Client: The target is the probable molybdenum cofactor guanylyltransferase of Tetragenococcus halophilus.

Target sequence: MNSKDVTGVILCGGKSQRMGFDKALIHFKGHYVLEETAMSLKKIFPNVLLVTDHKRKFPAQLLANHVFLEDEFMQKGPLGALVTALRHIDTPYLFLVACDIPSITVTKIRCLLESVEDEQVILFSGEKLETLFAFYHRSCLSQFEKQLATDNGKIRTAFDCLDVKKVKKKNIDIVNINYPEELIYWRQND

Starting minibinder: QEKLSDKEFEKLALEALKGARKKASPGEYKFFAELFLAALKGEVNVSQEDMVNLARNLIAEGEQ

Co-folded model of the target and the binder:
Amino acid sequence: MNSKDVTGVILCGGKSQRMGFDKALIHFKGHYVLEETAMSLKKIFPNVLLVTDHKRKFPAQLLANHVFLEDEFMQKGPLGALVTALRHIDTPYLFLVACDIPSITVTKIRCLLESVEDEQVILFSGEKLETLFAFYHRSCLSQFEKQLATDNGKIRTAFDCLDVKKVKKKNIDIVNINYPEELIYWRQND
Amino acid sequence: QEKLSDKEFEKLALEALKGARKKASPGEYKFFAELFLAALKGEVNVSQEDMVNLARNLIAEGEQ
């Protein structure tokens, strides 16, 4: 499948209970973390869309540099943002990722892209399904809209009614186990 | 209460990452480690109070 047939979609929805602050607004050394995610996706996909709870939370420079869409179903979690994105894309597929994964690698995305044929959902499987690191075909929309109307807002619940391809991530698991060496060094000196 | 010395914050950050290592996915763990490192260097726009609250949540999660 050609990467030009895919829209990259970054979930930038609000404050989490675990963190107590908005992950989409985290800023390291003059750069927003979500911009690192967007730049990684832009290396692969010509079209990248950021789905947010509120555009107004972002500074004007960030709004000018990226394409934002406001979530139509803010109280429905990631499923609401996915439905919002599926309603707006012009490509056959979107690639869905959360904005708080700064270790996204072009290699991991390309590996998964190579596995796409004509399935509705393509994602890595391991101990759990990575529903926020996955390709979704636009034909999923009707099934996810049905799921949105229920009390269960989990994306994976709809999978029983979709054509899902689960890809083993054997080699990628080996590459993704990295520790910040400076912080490990500080622990040893404590 | 919200304002720890640099050494106190370092210790809390290390305990938080021990907790995160028990429960977080490898990608989440790497994110938290990078975030706390940036906070220790004064290179992140997250207040110390918010970083302390996150650290305490990660410690509590790791104990479950």

Consultant: All structures and binding outcomes here are computed predictions, not laboratory measurements.

Client: The first variant is Phe32Tyr, in the binder's second helix, where the phenylalanine rests against target Arg18. What happens?

Consultant: Computed binding stays level, so the start remains the running best. Tyr32 hydrogen-bonds to that arginine, apparently an even trade for the packing.

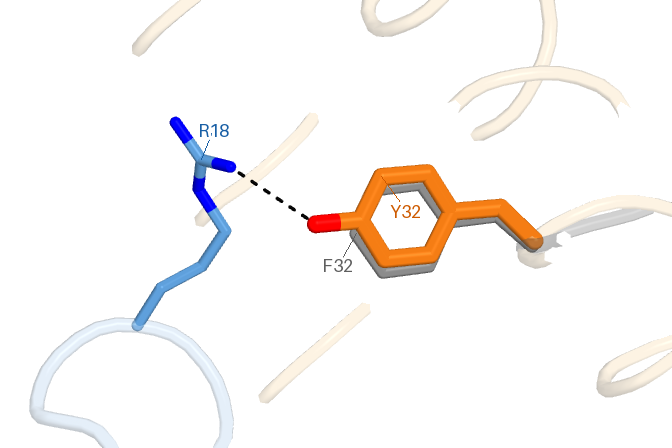
Phe32Tyr beside target Arg18, with the old side chain gray, the new one orange and target residues blue. Only one of the repeated predictions is pictured each time, with dashes for its possible hydrogen bonds; some don't hold up in repeat predictions, and the text doesn't count them.

Client: What about Leu17Tyr, in the first helix? The leucine only grazes target Leu183.

Consultant: There is no real change in computed binding. Tyr17 lies against target Trp186, and binder Phe31 reaches target Val33, but these contacts bring no evident benefit.

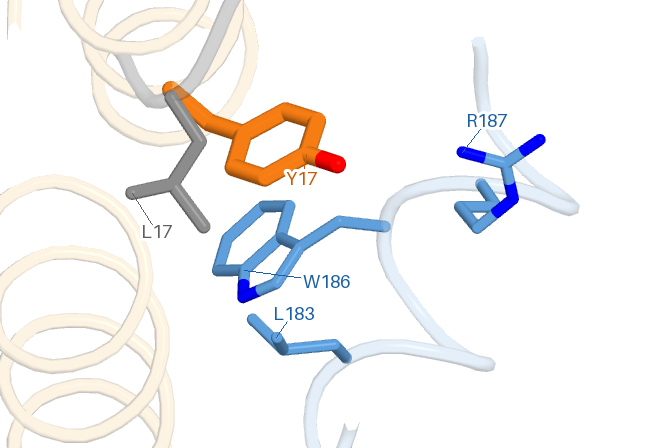
Leu17Tyr with target Leu183, Trp186 and Arg187.

Client: And Leu37Lys/Asp50Met? Leu37, in the second helix, touches target Glu182 and Trp186; Asp50, in the third, touches target Phe21.

Consultant: Computed binding holds steady, though the binder shifts. Lys37 just brushes target Arg187, Met50 keeps the phenylalanine contact, and binder Leu54 meets target Arg18. Gains and losses may cancel.

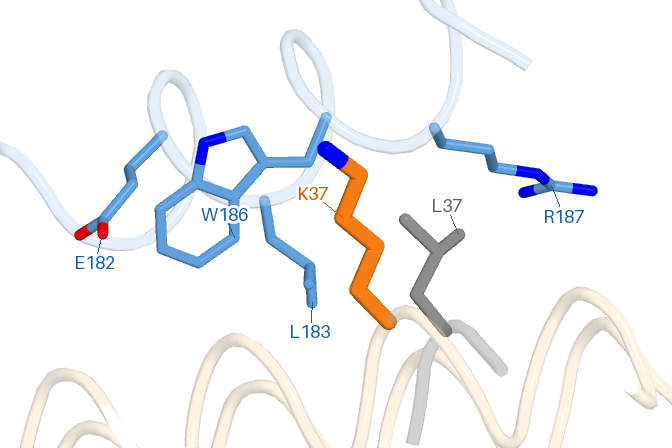
Leu37Lys with target Glu182, Trp186 and Arg187.

Client: In Phe31Asp/Asn57Gln, the second helix's Phe31 sits among target Met19, Ile26, Asp100 and Pro102, while the third helix's Asn57 hydrogen-bonds to the backbone of target Arg18. How does it fare?

Consultant: Computed binding goes down sharply, with no reliable placement of the binder. Burying a carboxylate in a largely nonpolar pocket, near target Asp100, is a likely cause, though neither substitution is isolated.

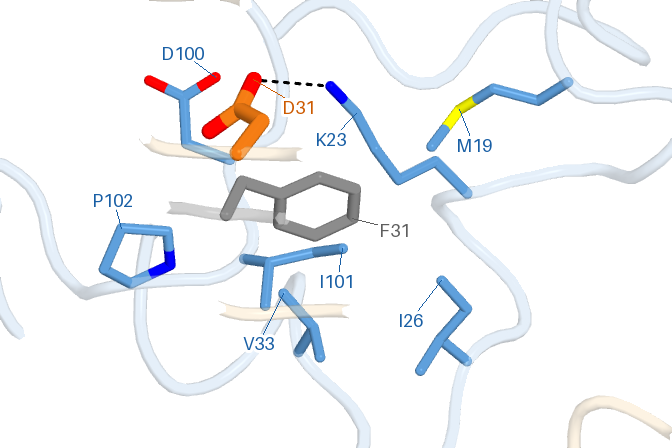
Phe31Asp among target Met19, Ile26, Asp100 and Pro102.

Client: What does Tyr29Lys do? This second-helix tyrosine leans on target Tyr179.

Consultant: It leaves computed binding about the same. The lysine finds no lasting partner, and binder Leu37 loses target Trp186, so those contacts seem dispensable in this design.

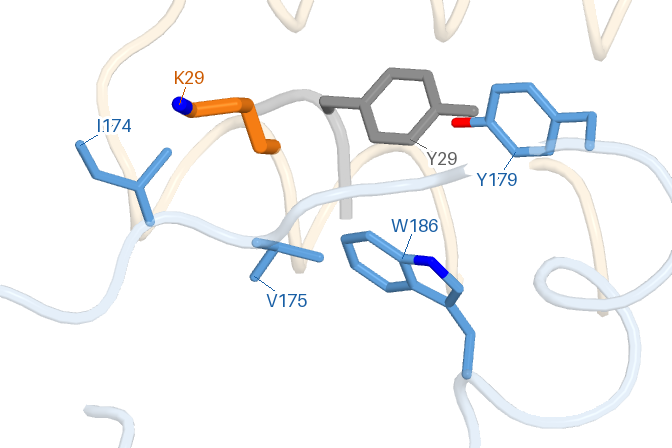
Tyr29Lys with target Tyr179 and Trp186.

Client: Next is Phe32Asp/Val44Ile/Asn45Leu. Phe32 touches target Arg18. In the loop after the second helix, Val44 touches target Phe28, while Asn45 lies against target Ile26 and His27 and hydrogen-bonds to the target backbone at Leu25 and His27.

Consultant: Computed binding goes far down, and the pose is too uncertain to read. Leucine cannot make asparagine's side-chain hydrogen bonds, which may unfasten the loop, but the other substitutions could contribute.

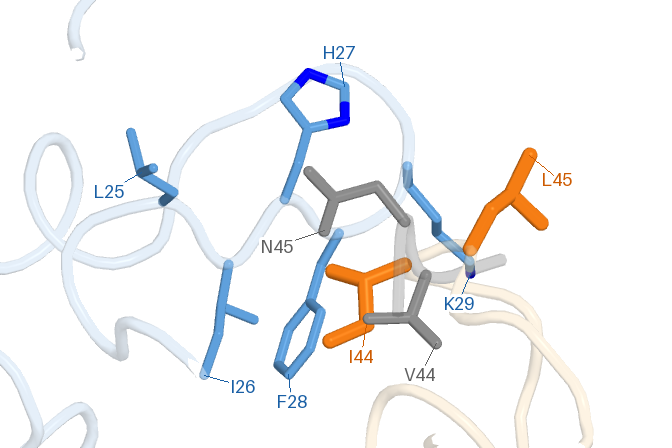
Val44Ile/Asn45Leu laid onto the earlier design's pose, beside target Leu25 through Lys29.

Client: How about Phe32Leu alone, replacing the ring beside target Arg18?

Consultant: Computed binding hardly moves. Leu32 only skims target Arg18 and Met19, and binder Glu61 stops packing against that arginine. The ring appears to be optional.

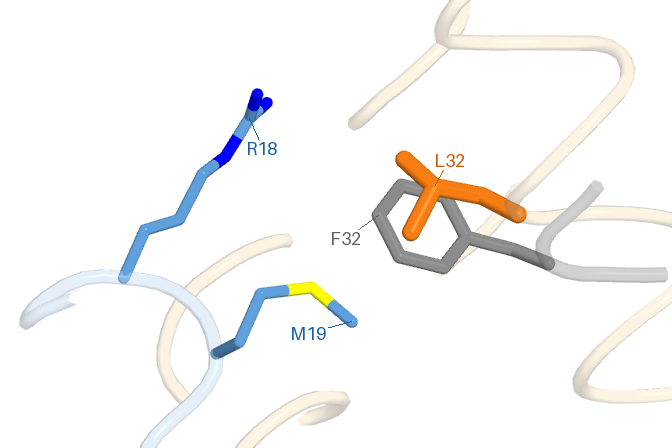
Phe32Leu with target Arg18 and Met19.

Client: And Gly27His/Phe32Glu? Gly27, early in the second helix, lightly touches target Ser103, and Phe32 again rests on target Arg18.

Consultant: The result is similar computed binding. Binder His27 meets target Ile101. Glu32 forms a salt bridge with target Arg18 while binder Glu28 loses its own, so one acid may simply replace another.

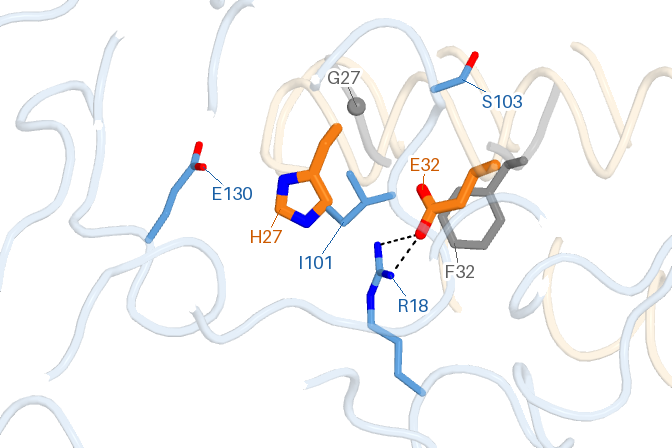
Gly27His/Phe32Glu with target Arg18, Ile101 and Ser103.

Client: Tyr29Pro/Phe31Met/Leu35Phe lies entirely in the second helix. Tyr29 touches target Tyr179, Phe31 fills the pocket by target Pro102, and Leu35 touches target Phe28. What follows?

Consultant: Computed binding goes down, and no trustworthy pose emerges. Proline could disturb the helix, or the reshaped nonpolar side chains could fit poorly; these effects cannot be separated.

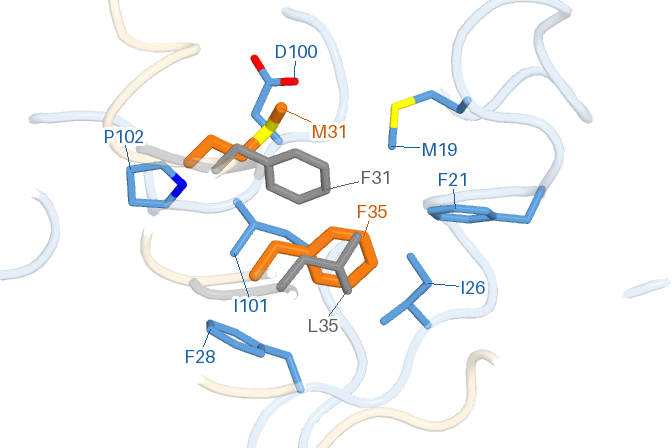
Phe31Met/Leu35Phe with target Met19, Phe21, Ile26, Phe28 and Pro102.

Client: What of Lys18Arg? This first-helix lysine has no consistent contact with the target.

Consultant: Computed binding is essentially unchanged, and the start is still the running best. The new arginine grazes target Ile184, probably too lightly to matter.

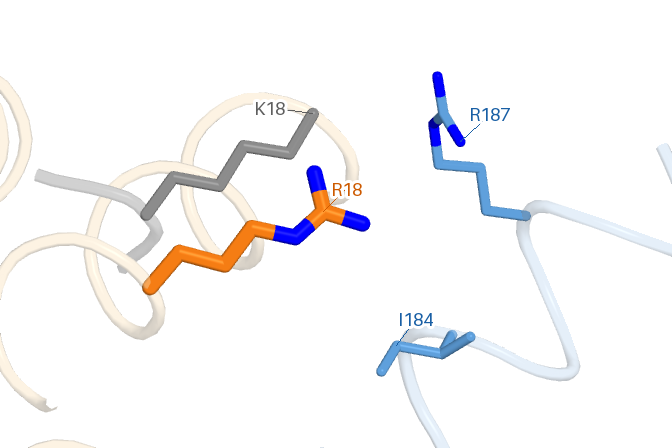
Binder Lys18Arg with target Ile184 and Arg187.

Client: Then comes Lys41Arg/Asp50Glu/Glu61Phe. Lys41, late in the second helix, has no steady partner. Asp50 touches target Phe21, and third-helix Glu61 lies against target Arg18, forming a salt bridge.

Consultant: Down goes computed binding, without a dependable pose. Phenylalanine cannot keep that salt bridge, a plausible cost, although the other substitutions may share the blame.

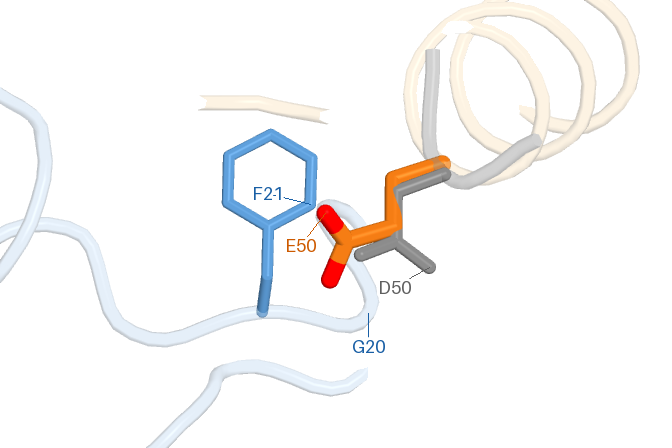
Asp50Glu with target Gly20 and Phe21.

Client: And Phe32Tyr/Glu34Leu/Ala38Lys, all in the second helix? Phe32 touches target Arg18, Glu34 brushes target Phe28 and Pro180, and Ala38 rests on that same Phe28.

Consultant: Computed binding goes up, making this the running best. Tyr32 hydrogen-bonds to target Arg18, while Leu34 and Lys38 press against target Phe28, which binder Leu35 leaves. Binder Asn45 adds a hydrogen bond to target His27. Since Phe32Tyr alone makes little difference, the gain may come from leucine and lysine's long carbon chain covering the aromatic ring, though neither is isolated.

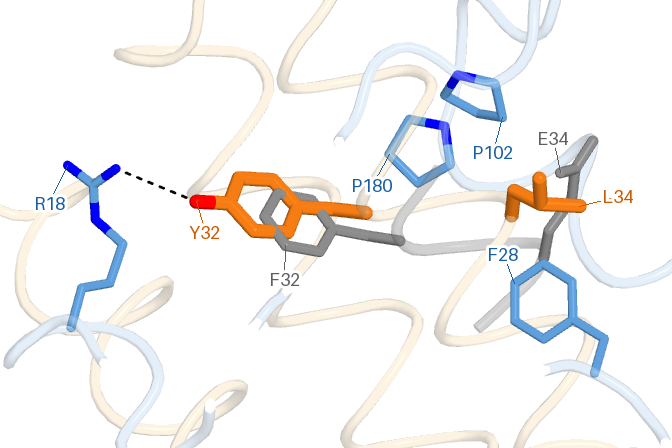
Phe32Tyr/Glu34Leu with target Arg18, Phe28, Pro102 and Pro180.

Client: From that design, what does Leu17Asn/Phe31Val/Lys38Asn do? Leu17 now touches target Pro180 and Leu183; Phe31 touches target Met19, Lys23, Asp100 and Pro102; Lys38 touches target Phe28.

Consultant: It sends computed binding down. The binder shifts, with Asn17 and its first-helix neighbours meeting target Tyr185, Trp186 and Asn189. Asn38 retains target Phe28, but Val31 keeps only target Pro102, and binder Asn45 loses its packing with target Ile26 and backbone pairing with target His27. Valine may be too small for the pocket, though it is not the only change.

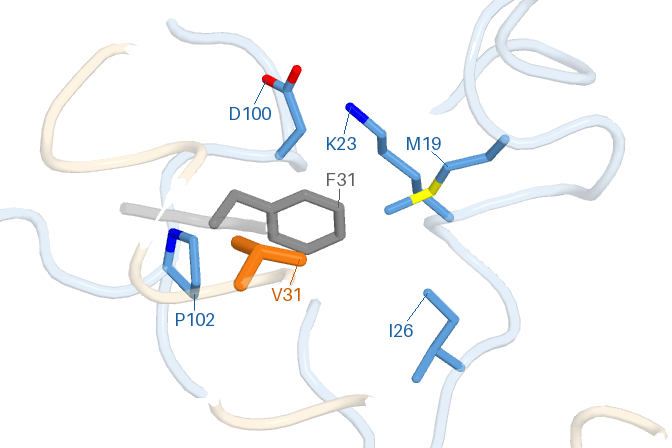
Phe31Val among target Met19, Lys23, Ile26, Asp100 and Pro102.

Client: How about Arg21Thr/Asn57Glu? Both original residues hydrogen-bond to the target backbone, first-helix Arg21 at target Asn178 and Asn57 at target Arg18.

Consultant: Computed binding drops. Thr21 has no stable contact, Glu57 scarcely reaches target Arg18, and binder Glu28 loses its salt bridge there. Threonine is short and glutamate is a poor hydrogen-bond donor, so either lost bond could explain it.

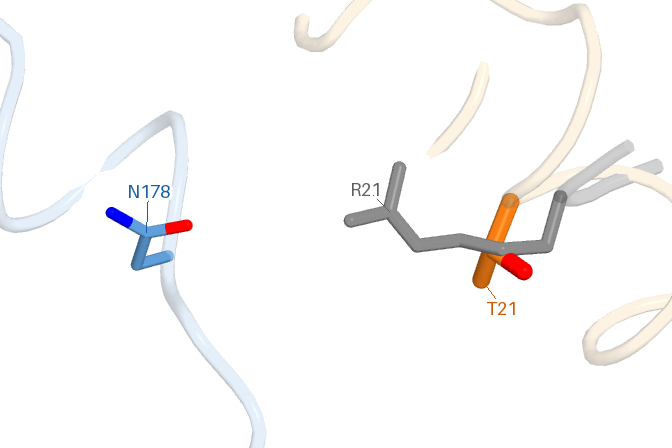
Arg21Thr with target Asn178.

Client: Next is Glu43Arg. This loop glutamate lies against target Lys29, with a salt bridge and a hydrogen bond between their backbones.

Consultant: With this substitution, computed binding goes down. Arg43 still touches the lysine but loses both bonds. Arg43 and binder Lys38 each form a salt bridge with target Asp190, which apparently cannot replace the original pairing.

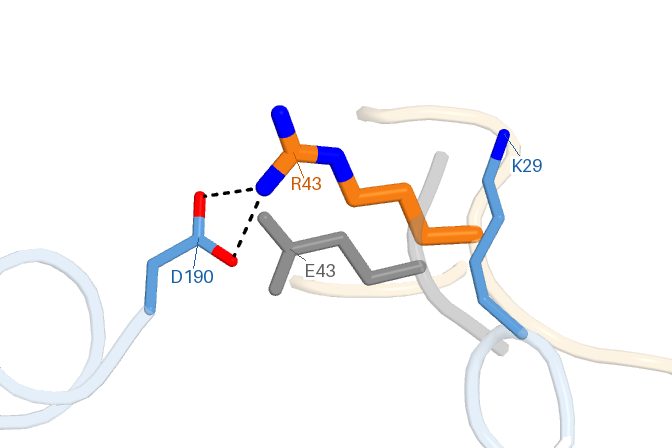
Glu43Arg with target Lys29 and Asp190.

Client: What about Leu54Phe, in the third helix? The leucine sits against target Arg18, Met19 and Phe21.

Consultant: Computed binding goes up, and the substitution joins the running best. Phe54 keeps the same partners, and its broader ring probably covers them better. Elsewhere, binder Phe31 trades target Met19 and Lys23 for Ile26 and Val33, and binder Leu37 gains target Glu182.

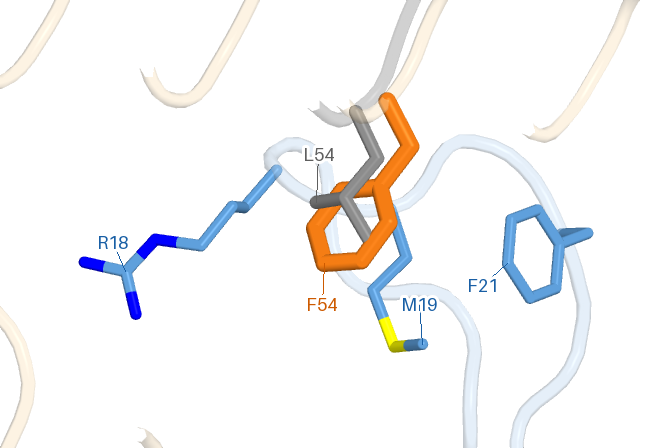
Leu54Phe with target Arg18, Met19 and Phe21.

Client: And Leu34Ala/Leu35Glu/Lys41Arg? Leu34 touches target Phe28, Leu35 now nestles among target Phe21, Ile26 and Phe28, and Lys41 has a salt bridge with target Glu182.

Consultant: Computed binding falls steeply, and the binder cannot be placed with confidence. Trimming one leucine and turning its neighbour into an acid probably spoils the nonpolar face, though no single substitution can be blamed.

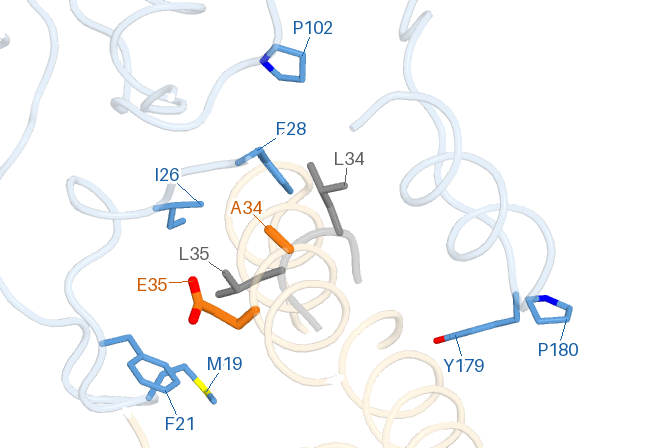
Leu34Ala/Leu35Glu with target Phe21, Ile26 and Phe28.

Client: How does Ala24Ser/Val44Thr fare? Ala24, in the loop after the first helix, has no regular partner, and Val44 touches target Phe28.

Consultant: This pair takes computed binding up and becomes the running best. Ser24 hydrogen-bonds to target Arg18. Thr44 keeps target Phe28 and adds a hydrogen bond to the backbone of target His27. Binder Glu10 also bonds to target Tyr185, the backbone of binder Lys23 bonds to target Arg18, and binder Tyr29 meets target Leu183, while binder Phe31 leaves target Asp100. The hydroxyls plausibly add bonds with little extra bulk, but their separate shares are unknown.

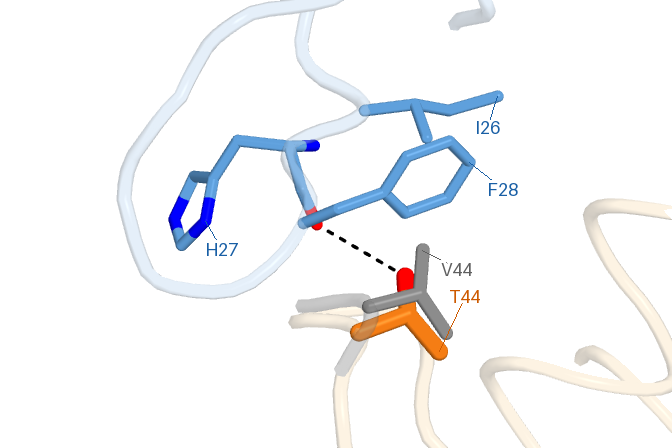
Val44Thr with target Ile26, His27 and Phe28.

Client: Which design is best overall?

Consultant: The one carrying Ala24Ser/Phe32Tyr/Glu34Leu/Ala38Lys/Val44Thr/Leu54Phe. Its computed binding is far above the start's, and its interface is confidently predicted.

Final sequence: QEKLSDKEFEKLALEALKGARKKSSPGEYKFYALLFLKALKGETNVSQEDMVNFARNLIAEGEQ

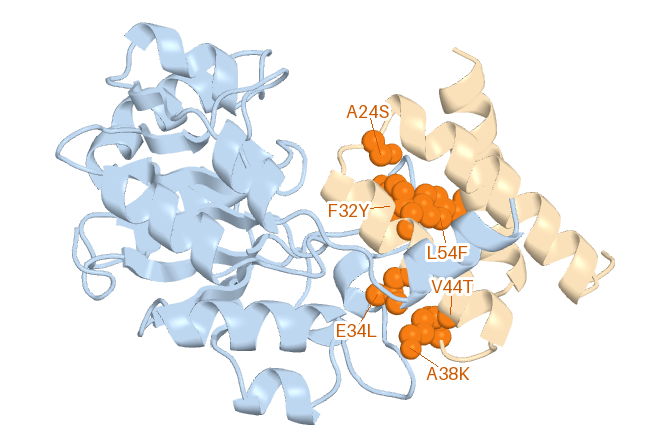
The final complex, with the target pale blue, the binder pale orange and side chains that differ from the start as orange spheres.

Client: What does this target want from a binder?

Consultant: The predictions favor a nonpolar core: binder Phe31 against target Ile26, Val33 and Pro102, leucines at binder positions 34 and 35 around target Phe28, and an aromatic ring at binder position 54 over target Arg18, Met19 and Phe21. Only that ring's benefit is shown by a lone substitution. The binder's first helix and Leu37 also cover target Trp186, though positions 17 and 37 tolerate some change in the starting design.

Around the core, they favor well-placed polar groups. In the binder's loop, that means an acid at 43 for target Lys29, with threonine at 44 and asparagine at 45 bonding to the target backbone. Target Arg18 is ringed by binder Ser24, Glu28, Tyr32, Asn57 and Glu61, with position 32 accepting several kinds of side chain.

The predictions disfavor reversing the charge at binder position 43. Less certainly, because those substitutions come in groups, they also disfavor acids or smaller side chains in the core, and removing the polar contacts of binder positions 21, 45, 57 and 61.